# Fitting a nanobody to a helical face of TenI

A surface that mixes greasy and charged side chains poses two problems at once. A binder must cover the hydrocarbon to keep water away, yet leave each nearby charge either solvated or paired. The site considered here, on the regulatory protein TenI from Clostridia, is such a surface: its helices set methionine, isoleucine and valine among glutamates, arginines and a histidine.

Target sequence: MNTFMYRKYICITNKHLVSGSGGAECTMNEYITQIEKCVALHPYAMILREKDMDRQDYRELARHIQVMCREASVKMFVHSDISVAEYAGCGNVHFSMEHFKQMCDEQADVIKRLDCVSVSCHSMEEAVNAVRAGADQVVLGTIFETQCKPGKIGAGLSFLKEVCRAAHTVNTTVKVFAIGGIKPDNIDKVLEAGADGGCMMSWFMQHN

The binder is a nanobody of 112 residues with this starting sequence: EVQLVESGGGLVQAGGSLRLSCVASGITFSNRHMAWYRQPPGNERDWVATIYRGVTEYADSVKGRFTVSRDNAKNTLYLQMNSLEPEDTATYYCWDIKSLIWGQGTLVTVSS

Modelled complex:
């Protein structure tokens, strides 16, 4: 297996998408086994995004998954919770645009001390504003139509290309990742549009 | 069935050393993601150290004083604790992340 094949992807976790025995919801053991498989593919990064997980469980999981990711040279992002990131020894946090704006308004010093700030964006305005406010990377969606949001028409590759140009005009080093309907069979077009890569959730959570 | 049994706790004077052991059964131990936690009296359980493959990490409060290691042939996780301080007094637990199994704990008391 070519360990560099997956360096263009961000793995987004979702325990609900991991299959358990007999089609049941997966156990924590099965979930962690799946996380190990994903880390072994050496994606660019993993966003540990478990909105339905008990906070104490998420906190402990984050610390231990951070060790797995560091061992494999995979960047891990904690979703939203600064105190969990601190507990995990992880300087990388992924925010919604709304939460990022609030943090910038109320706790700018905390944002400045992070190693990597990642922000979910859904428009040109959000992406440019996030980059101006200090985001190190943006996750831009929804690019293609996806089963997770049936009926939502993706914004397409022309939109992605325009956002990449605008973001790099503001900060030449910022990274832009596409999300929504990203698959191995369309990633080359995402890269051609100027993005640094793409995010996948179901593909990683269900990968054998 | 996974079981974790801690041992090696006891009473020690400040500045002393102890080595804790955690014997695991029911798992393939090599490269396993294992951790030590401690629960000081009247407080919540705090993370102490983690070992995963060749990587070790430590809480800031124990760096340079504690060392986590393992012997795969004996299915045993160790915590070497040096330069002990009264604030290290706690029940120490080992933990296996994949099974979510905790041991029963071993009490360490550091007298001043």
């Amino acid at each position: 297996m070519n360990t560099f094949m997956y360096r263009k992807y961000i793995c987004i976790t979702n325990k609900h998408l991991v299959s358990g025995s007999g089609g049941a919801e997966c156990t924590m053991n099965e979930y962690i086994t799946q996380i190990e498989k994903c880390v072994a593919l050496h994606p660019y990064a993993m966003i540990l995004r478990e909105k339905d997980m008990d906070r104490q469980d998420y906190r402990e999981l984050a610390r231990h998954i951070q060790v797995m990711c560091r061992e494999a040279s995979v960047k891990m992002f904690v979703h939203s919770d600064i105190s969990v990131a601190e507990y995990a020894g992880c300087g990388n946090v992924h925010f919604s645009m709304e939460h990022f704006k609030q943090m910038c308004d109320e706790q700018a010093d905390v944002i400045k001390r992070l190693d990597c700030v990642s922000v979910s964006c859904h428009s040109m305005e959000e992406a440019v504003n996030a980059v101006r406010a200090g985001a190190d990377q943006v996750v831009l969606g929804t690019i293609f139509e996806t089963q997770c949001k049936p009926g939502k028409i993706g914004a397409g590759l022309s939109f992605l290309k325009e956002v990449c140009r605008a973001a790099h005009t503001v900060n030449t080093t910022v990274k832009v990742f596409a999300i929504g309907g990203i698959k191995p069979d369309n990633i080359d077009k995402v890269l051609e549009a100027g993005a640094d890569g793409g995010c996948m959730m179901s593909w990683f959570m269900q990968h054998n | 069935e996974v079981q974790l049994v801690e041992s090696g706790g006891g009473l020690v004077q400040a500045g002393g050393s102890l080595r804790l052991s955690c014997v695991a059964s029911g798992i393939t131990f090599s490269n396993r993601h294992m951790a030590w936690y401690r629960q000081p009296p009247g407080n919540e359980r705090d993370w102490v150290a983690t070992i995963y493959r060749g990587v070790t990490e430590y809480a800031d409060s124990v760096k340079g004083r504690f060392t986590v290691s393992r012997d795969n042939a004996k299915n045993t996780l160790y915590l070497q604790m040096n330069s002990l301080e009264p604030e290290d007094t706690a029940t120490y637990y080992c933990w296996d992340i994949k099974s979510l199994i905790w041991g029963q704990g071993t009490l360490v008391t550091v007298s001043s």

Numbering runs sequentially along each chain and follows no antibody scheme. All structures and outcomes here come from computational prediction, and none has been measured in an experiment.

In the starting model, the binder's CDR2 loop lies against the target's V67, M68, R70 and E71, while CDR3 reaches the target's M28, N29, I32, T33 and E36. Between them, the binder's H33, Y37, T50, W95 and I97 gather around the target's H64. Each variant is made from the best design so far, the incumbent, and compared with it.

## CDR2 and its neighbours

The mutation T56V is predicted to stabilize the complex with the target. Neither threonine nor the similarly shaped valine keeps lasting contact with the target from this CDR2 position, so any effect is presumably indirect. The binder's T50 gains a hydrogen bond to the target's H64 as the binder's H33 loses one, and the binder's Y52 gains one to the target's E36. These shifts do not clearly explain the result. The variant becomes the incumbent.

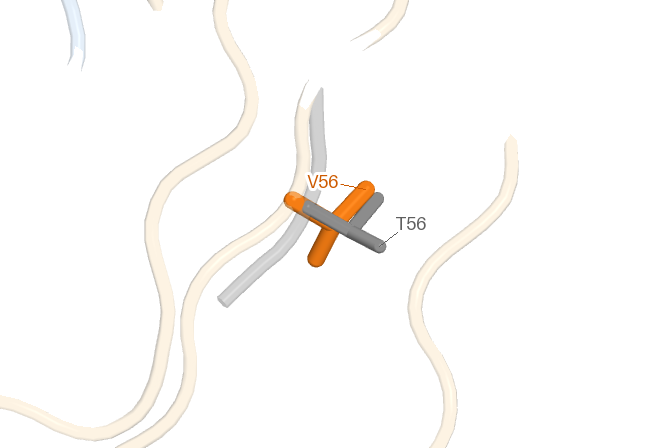
T56V has no target residue near enough to draw; in the close-ups, old side chains are gray, new ones orange and target residues blue. The close-ups each come from a single predicted structure, whose polar contacts are dashed; a bond that most other predictions lack is treated as absent in the text.

The binder with Y52K and I97L should bind far less avidly than the incumbent, and no reliable binding mode emerges. In the incumbent, Y52 lies against the target's M68 and E71 and hydrogen-bonds to E36, while I97 touches the target's I32 and H64. Lysine might seem suited to the glutamates, but it lacks a broad ring to cover methionine. That is a plausible cause, although the two mutations are not separated.

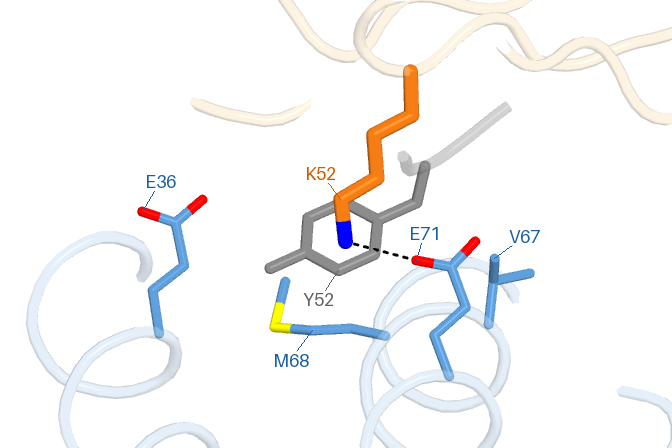
Y52K is shown with the target's E36, V67, M68 and E71.

In silico, A35Q with L100T should sharply lower affinity. In CDR3, threonine touches the target's M28 where leucine touched N29. In CDR1, alanine only grazes the target's H64, and glutamine merely brushes H64 and R63. More telling, the binder's Y37 and T50 both lose their hydrogen bonds to H64. The longer glutamine may disturb this cluster, but the threonine could also contribute.

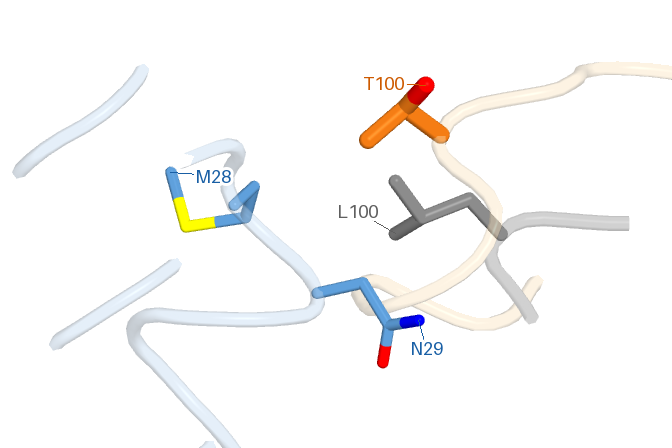
L100T is shown with the target's M28 and N29.

R53L alone is predicted to destabilize the complex severely, leaving the binder's placement uncertain. The incumbent's arginine rests against the target's E71 and forms a salt bridge with it. Leucine retains a hydrocarbon chain but offers the carboxylate neither charge nor hydrogen bonds. Because this mutation is isolated, it is good evidence that the ion pair helps to anchor CDR2.

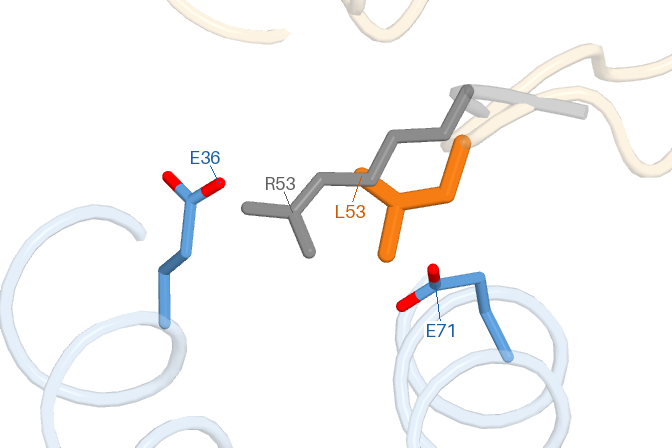
R53L, superimposed on the earlier design's pose, is shown with the target's E36 and E71.

## CDR3 and the surrounding contacts

A variant combining V55A, I97A and L100N should bind much less avidly than the incumbent, and it cannot be placed on the target with confidence. The original side chains touch the target at V67 and E71, at I32 and H64, and at N29, respectively. Every replacement removes hydrocarbon, so the combined loss of nonpolar surface may be too great. No single mutation can be blamed.

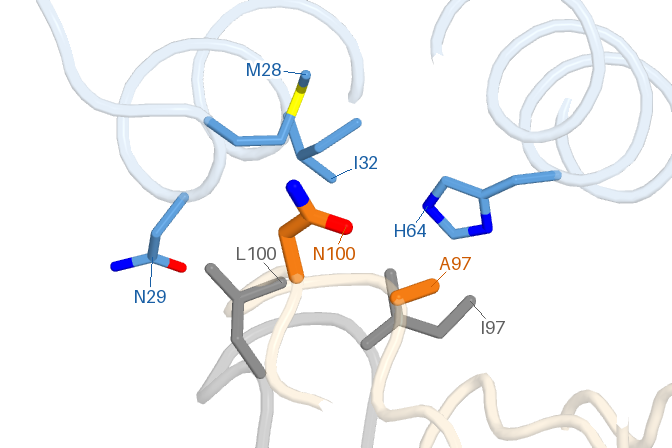
I97A and L100N are shown with the target's M28, N29, I32 and H64.

By computation, S99T should leave affinity about the same. Neither serine nor threonine holds a persistent contact with the target, and the added methyl group appears to have little to do. Small gains elsewhere, such as the binder's W47 meeting the target's Y87, bring no net advantage. The incumbent keeps its serine.

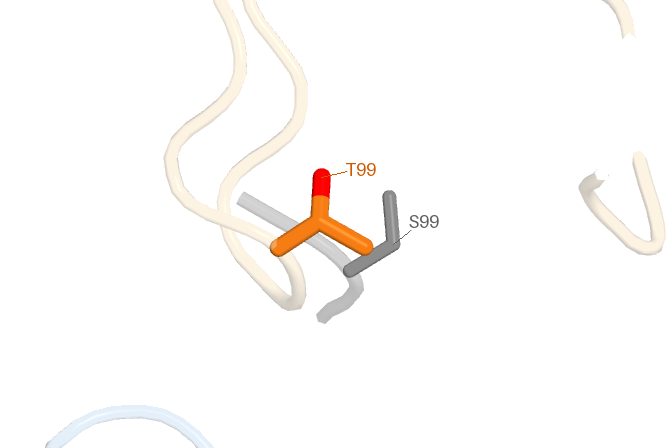
S99T is shown with no target residue close enough to draw.

Together, Y52F, V55M and K98Y are predicted to destabilize the complex. Phenylalanine keeps contact with the target's M68 but loses E71 and the hydrogen bond to E36, while methionine touches the target's E71 without reaching V67. The new tyrosine lies against the target's I32 and hydrogen-bonds to E36, replacing lysine's salt bridge. Weaker pairing with E36 is a reasonable, though unisolated, explanation.

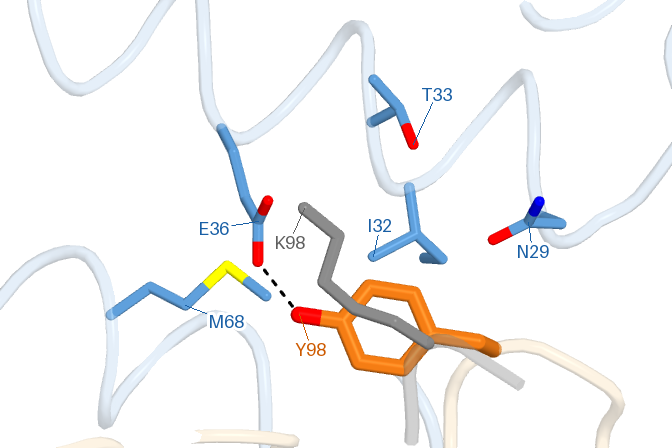
K98Y is shown with the target's N29, I32, T33, E36 and M68.

With T50P and I97L, the binder should bind less avidly than the incumbent. Leucine preserves isoleucine's contacts with the target's I32 and H64. Proline still touches the target's H64 and V67, but has no hydroxyl to continue threonine's hydrogen bond to H64, and it constrains the backbone. The binder's Y52 and K98 also lose hydrogen bonds, to the target's E36 and N29 respectively. Proline is the likelier culprit, since it makes the greater chemical change.

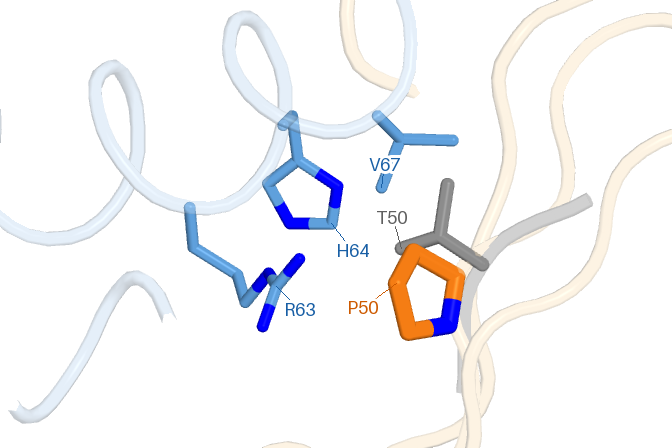
T50P is shown with the target's R63, H64 and V67.

In silico, I97F, K98R and L100Q together should raise affinity. Phenylalanine reaches beyond the target's I32 and H64 to L61, I65 and M68, a largely hydrophobic patch. Arginine maintains the salt bridge to the target's E36 and hydrogen-bonds to T33, as suits a guanidinium group with several donors. Glutamine lies against the target's M28 and I32 instead of N29. The credit belongs to the set, and all three mutations pass into the new incumbent.

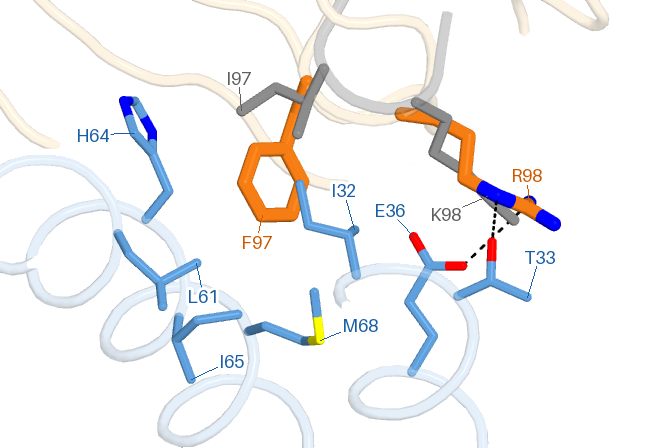
I97F and K98R are shown with the target's I32, T33, E36, L61, H64, I65 and M68.

The pair W95L and F97D is predicted to destabilize the complex greatly, and no dependable bound structure results. The binder's W95 lies against the target's H64, beside the patch covered by F97. Leucine shrinks the first of these surfaces, and aspartate puts a charge in place of the second. Stripping water from a carboxylate among nonpolar side chains is costly, which probably adds to the loss of both aromatic rings.

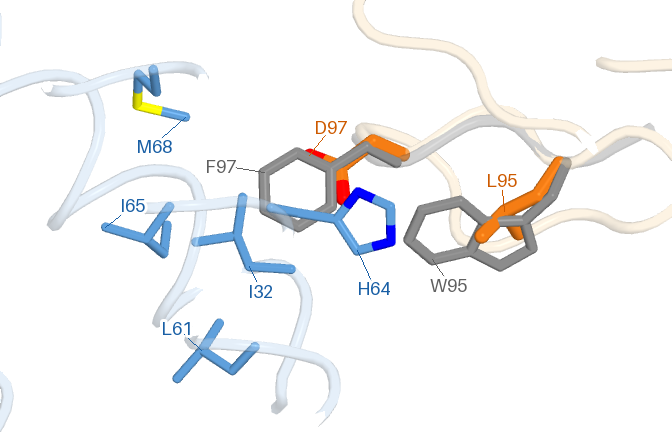
F97D and W95L, superimposed on the earlier design's pose, are shown with the target's I32, L61, H64, I65 and M68.

The binder with F97L alone should bind more avidly than the incumbent. Leucine keeps only the target's I32 from phenylalanine's broad footprint. However, the binder's R98 gains hydrogen bonds to the backbone of the target's N29, and the binder's Y52 regains its bond to the target's E36. The smaller side chain may let the loop settle more comfortably, so wider contact need not mean a better fit. L97 is carried forward.

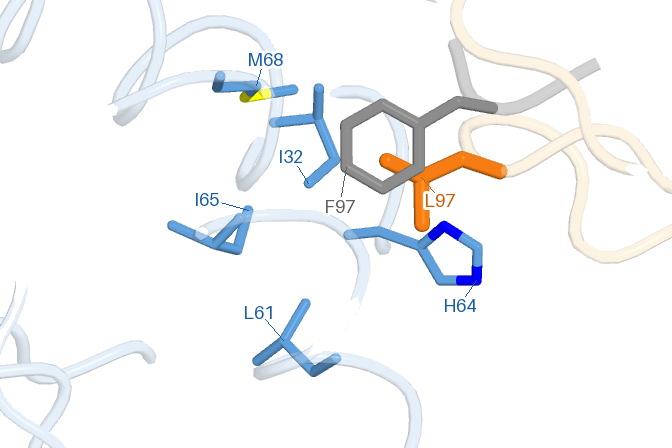
F97L is shown with the target's I32, L61, H64, I65 and M68.

## The flanks of the site

Computed affinity falls steeply with Y52F, V55I and Q100L. Phenylalanine and isoleucine both add contact with the target's V67, isoleucine also reaches R70, and leucine touches the target's N29 as well as M28. Yet position 52 loses its hydrogen bond to the target's E36, and the binder's R98 loses its bonds to N29. The extra nonpolar contact apparently cannot repay these polar losses, though the share of each mutation is unknown.

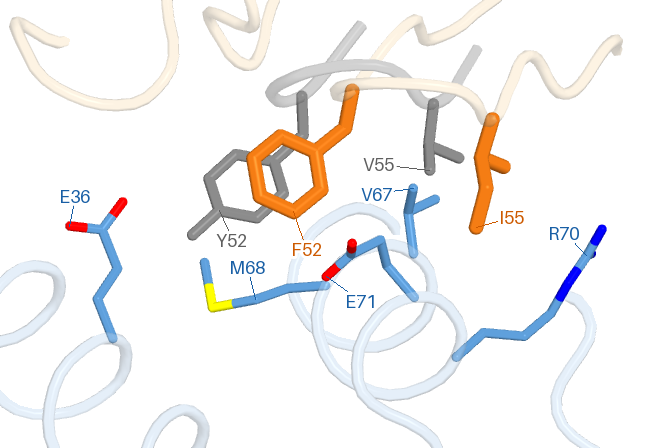
Y52F and V55I are shown with the target's E36, V67, M68, R70 and E71.

R98P is predicted to destabilize the complex. In the incumbent, arginine forms a salt bridge with the target's E36, hydrogen-bonds to N29 and T33, and lies along I32. Proline retains only a backbone hydrogen bond to N29. The binder's R53 picks up a salt bridge to the target's E36, but this evidently does not compensate. The result suggests that position 98 benefits from a long, positive side chain.

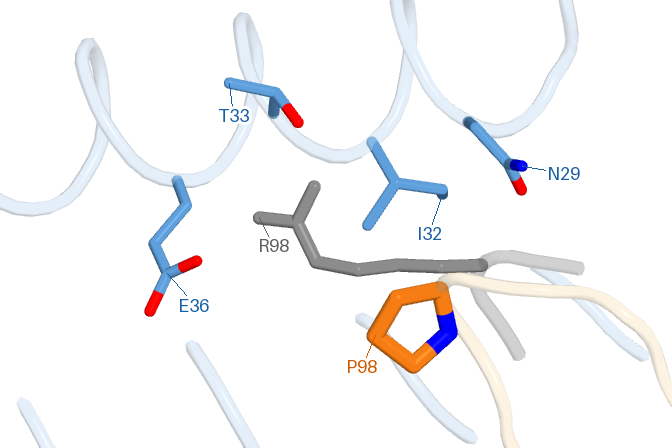
R98P is shown with the target's N29, I32, T33 and E36.

A binder carrying L97E and Q100R should bind far less avidly than the incumbent, and its position on the target is unresolved. The incumbent's L97 touches the target's I32, and its Q100 touches the target's M28. Both mutations thus put charge where the partner is nonpolar. As with aspartate earlier, an acid at position 97 accompanies a large loss, although neither acid is tested alone.

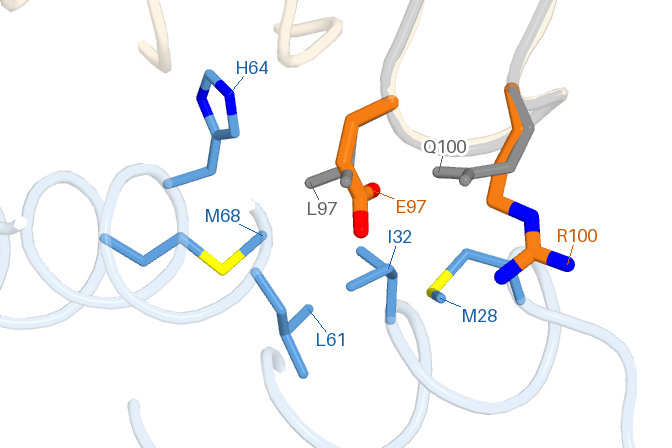
L97E and Q100R, superimposed on the earlier design's pose, are shown with the target's M28, I32, L61, H64 and M68.

## CDR1 and the adjoining loops

In silico, H33L with V55A should raise affinity. Leucine gives up histidine's hydrogen bond to the target's H64 but keeps contact with H64 and M68, and its hydrocarbon may suit the methionine better. Alanine still touches the target's E71, and the binder's R53 now rests against that glutamate too. Some hydrogen bonds to the target's E36 and N29 disappear, so the contacts explain the gain only partly. Both mutations join the incumbent, which suggests that V55A was not the main problem in its earlier combination.

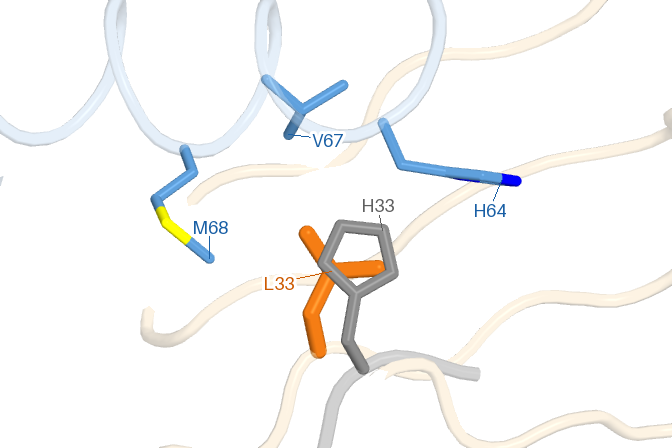
H33L is shown with the target's H64, V67 and M68.

L33F, Y52I and L97F together are predicted to destabilize the complex profoundly, and no trustworthy binding mode remains. The incumbent's L33 touches the target's H64 and M68, its Y52 covers M68 and E71, and its L97 meets I32. Phenylalanine has already been accommodated at position 97, so that ring alone is an unlikely explanation. A second ring nearby may crowd the interface, or losing the tyrosine may be decisive.

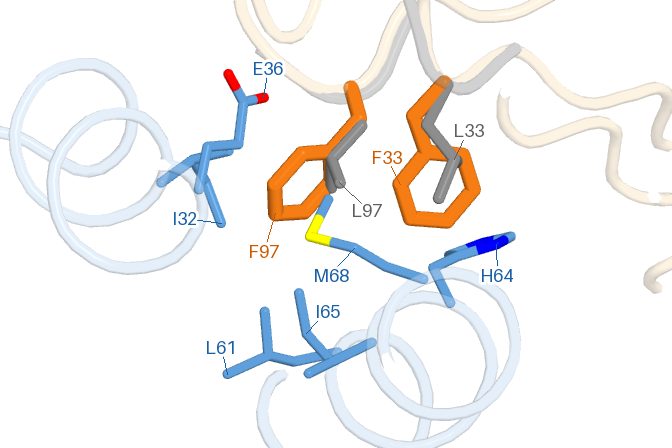
L97F and L33F, superimposed on the earlier design's pose, are shown with the target's I32, E36, L61, H64, I65 and M68.

The variant with R53V, A55V and S99H should bind much less avidly than the incumbent. V53 still touches the target's E71 but cannot form the salt bridge. V55 adds contact with the target's V67, while H99, like the serine before it, only skims the target's N29. The missing ion pair is the likeliest cause, in agreement with R53L, and a restored hydrogen bond from the binder's Y52 to the target's E36 does not make up for it.

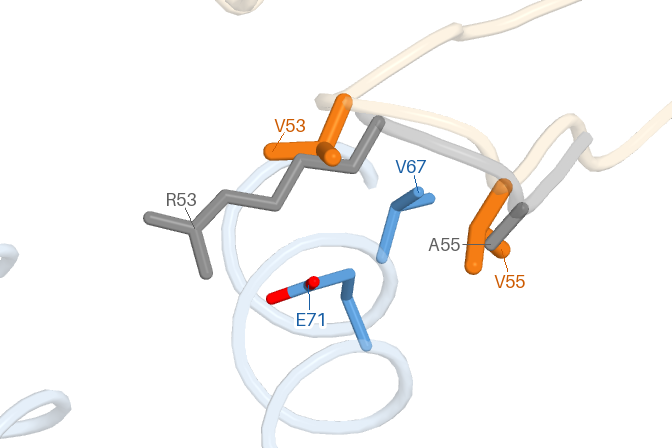
A55V and R53V are shown with the target's V67 and E71.

## The assembled interface

The best design overall carries H33L, V55A, T56V, I97L, K98R and L100Q. It is predicted to bind far better than the starting nanobody, and its interface is modelled with confidence.

Final sequence: EVQLVESGGGLVQAGGSLRLSCVASGITFSNRLMAWYRQPPGNERDWVATIYRGAVEYADSVKGRFTVSRDNAKNTLYLQMNSLEPEDTATYYCWDLRSQIWGQGTLVTVSS

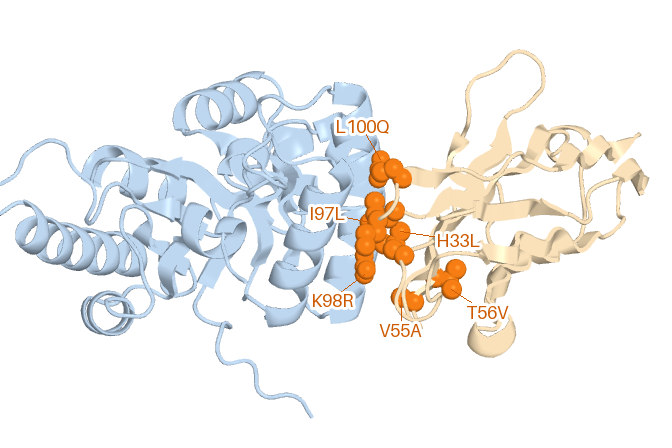
The whole final complex is shown with the target in pale blue, the binder in pale orange and the side chains that differ from the start as orange spheres.

The predictions favor a largely nonpolar center held between ion pairs. On the flanks, the binder's R53 pairs with the target's E71 and its R98 with the target's E36, and replacing either arginine alone lowers predicted affinity. The binder's E57 also pairs with the target's R63 and R70, though it is never varied.

In the center, the models favor leucine at binder position 33 against the target's H64 and M68, and leucine at 97 against the target's I32. The binder's W95 lies against the target's H64, while its Y37 and T50 supply hydrogen bonds to that histidine. Tyrosine is the safest choice at binder position 52, over the target's M68 and E71, since every replacement loses ground, albeit always alongside other mutations. At the edges, alanine suffices at 55, glutamine is acceptable at 100, and valine is favored at 56 without touching the target.

The predictions discourage uncharged residues at binder positions 53 and 98 and, less directly, acids at 97, proline at 50 and added bulk near the target's H64. They favor side chains that fit and charges that are paired over simply enlarging the contact area.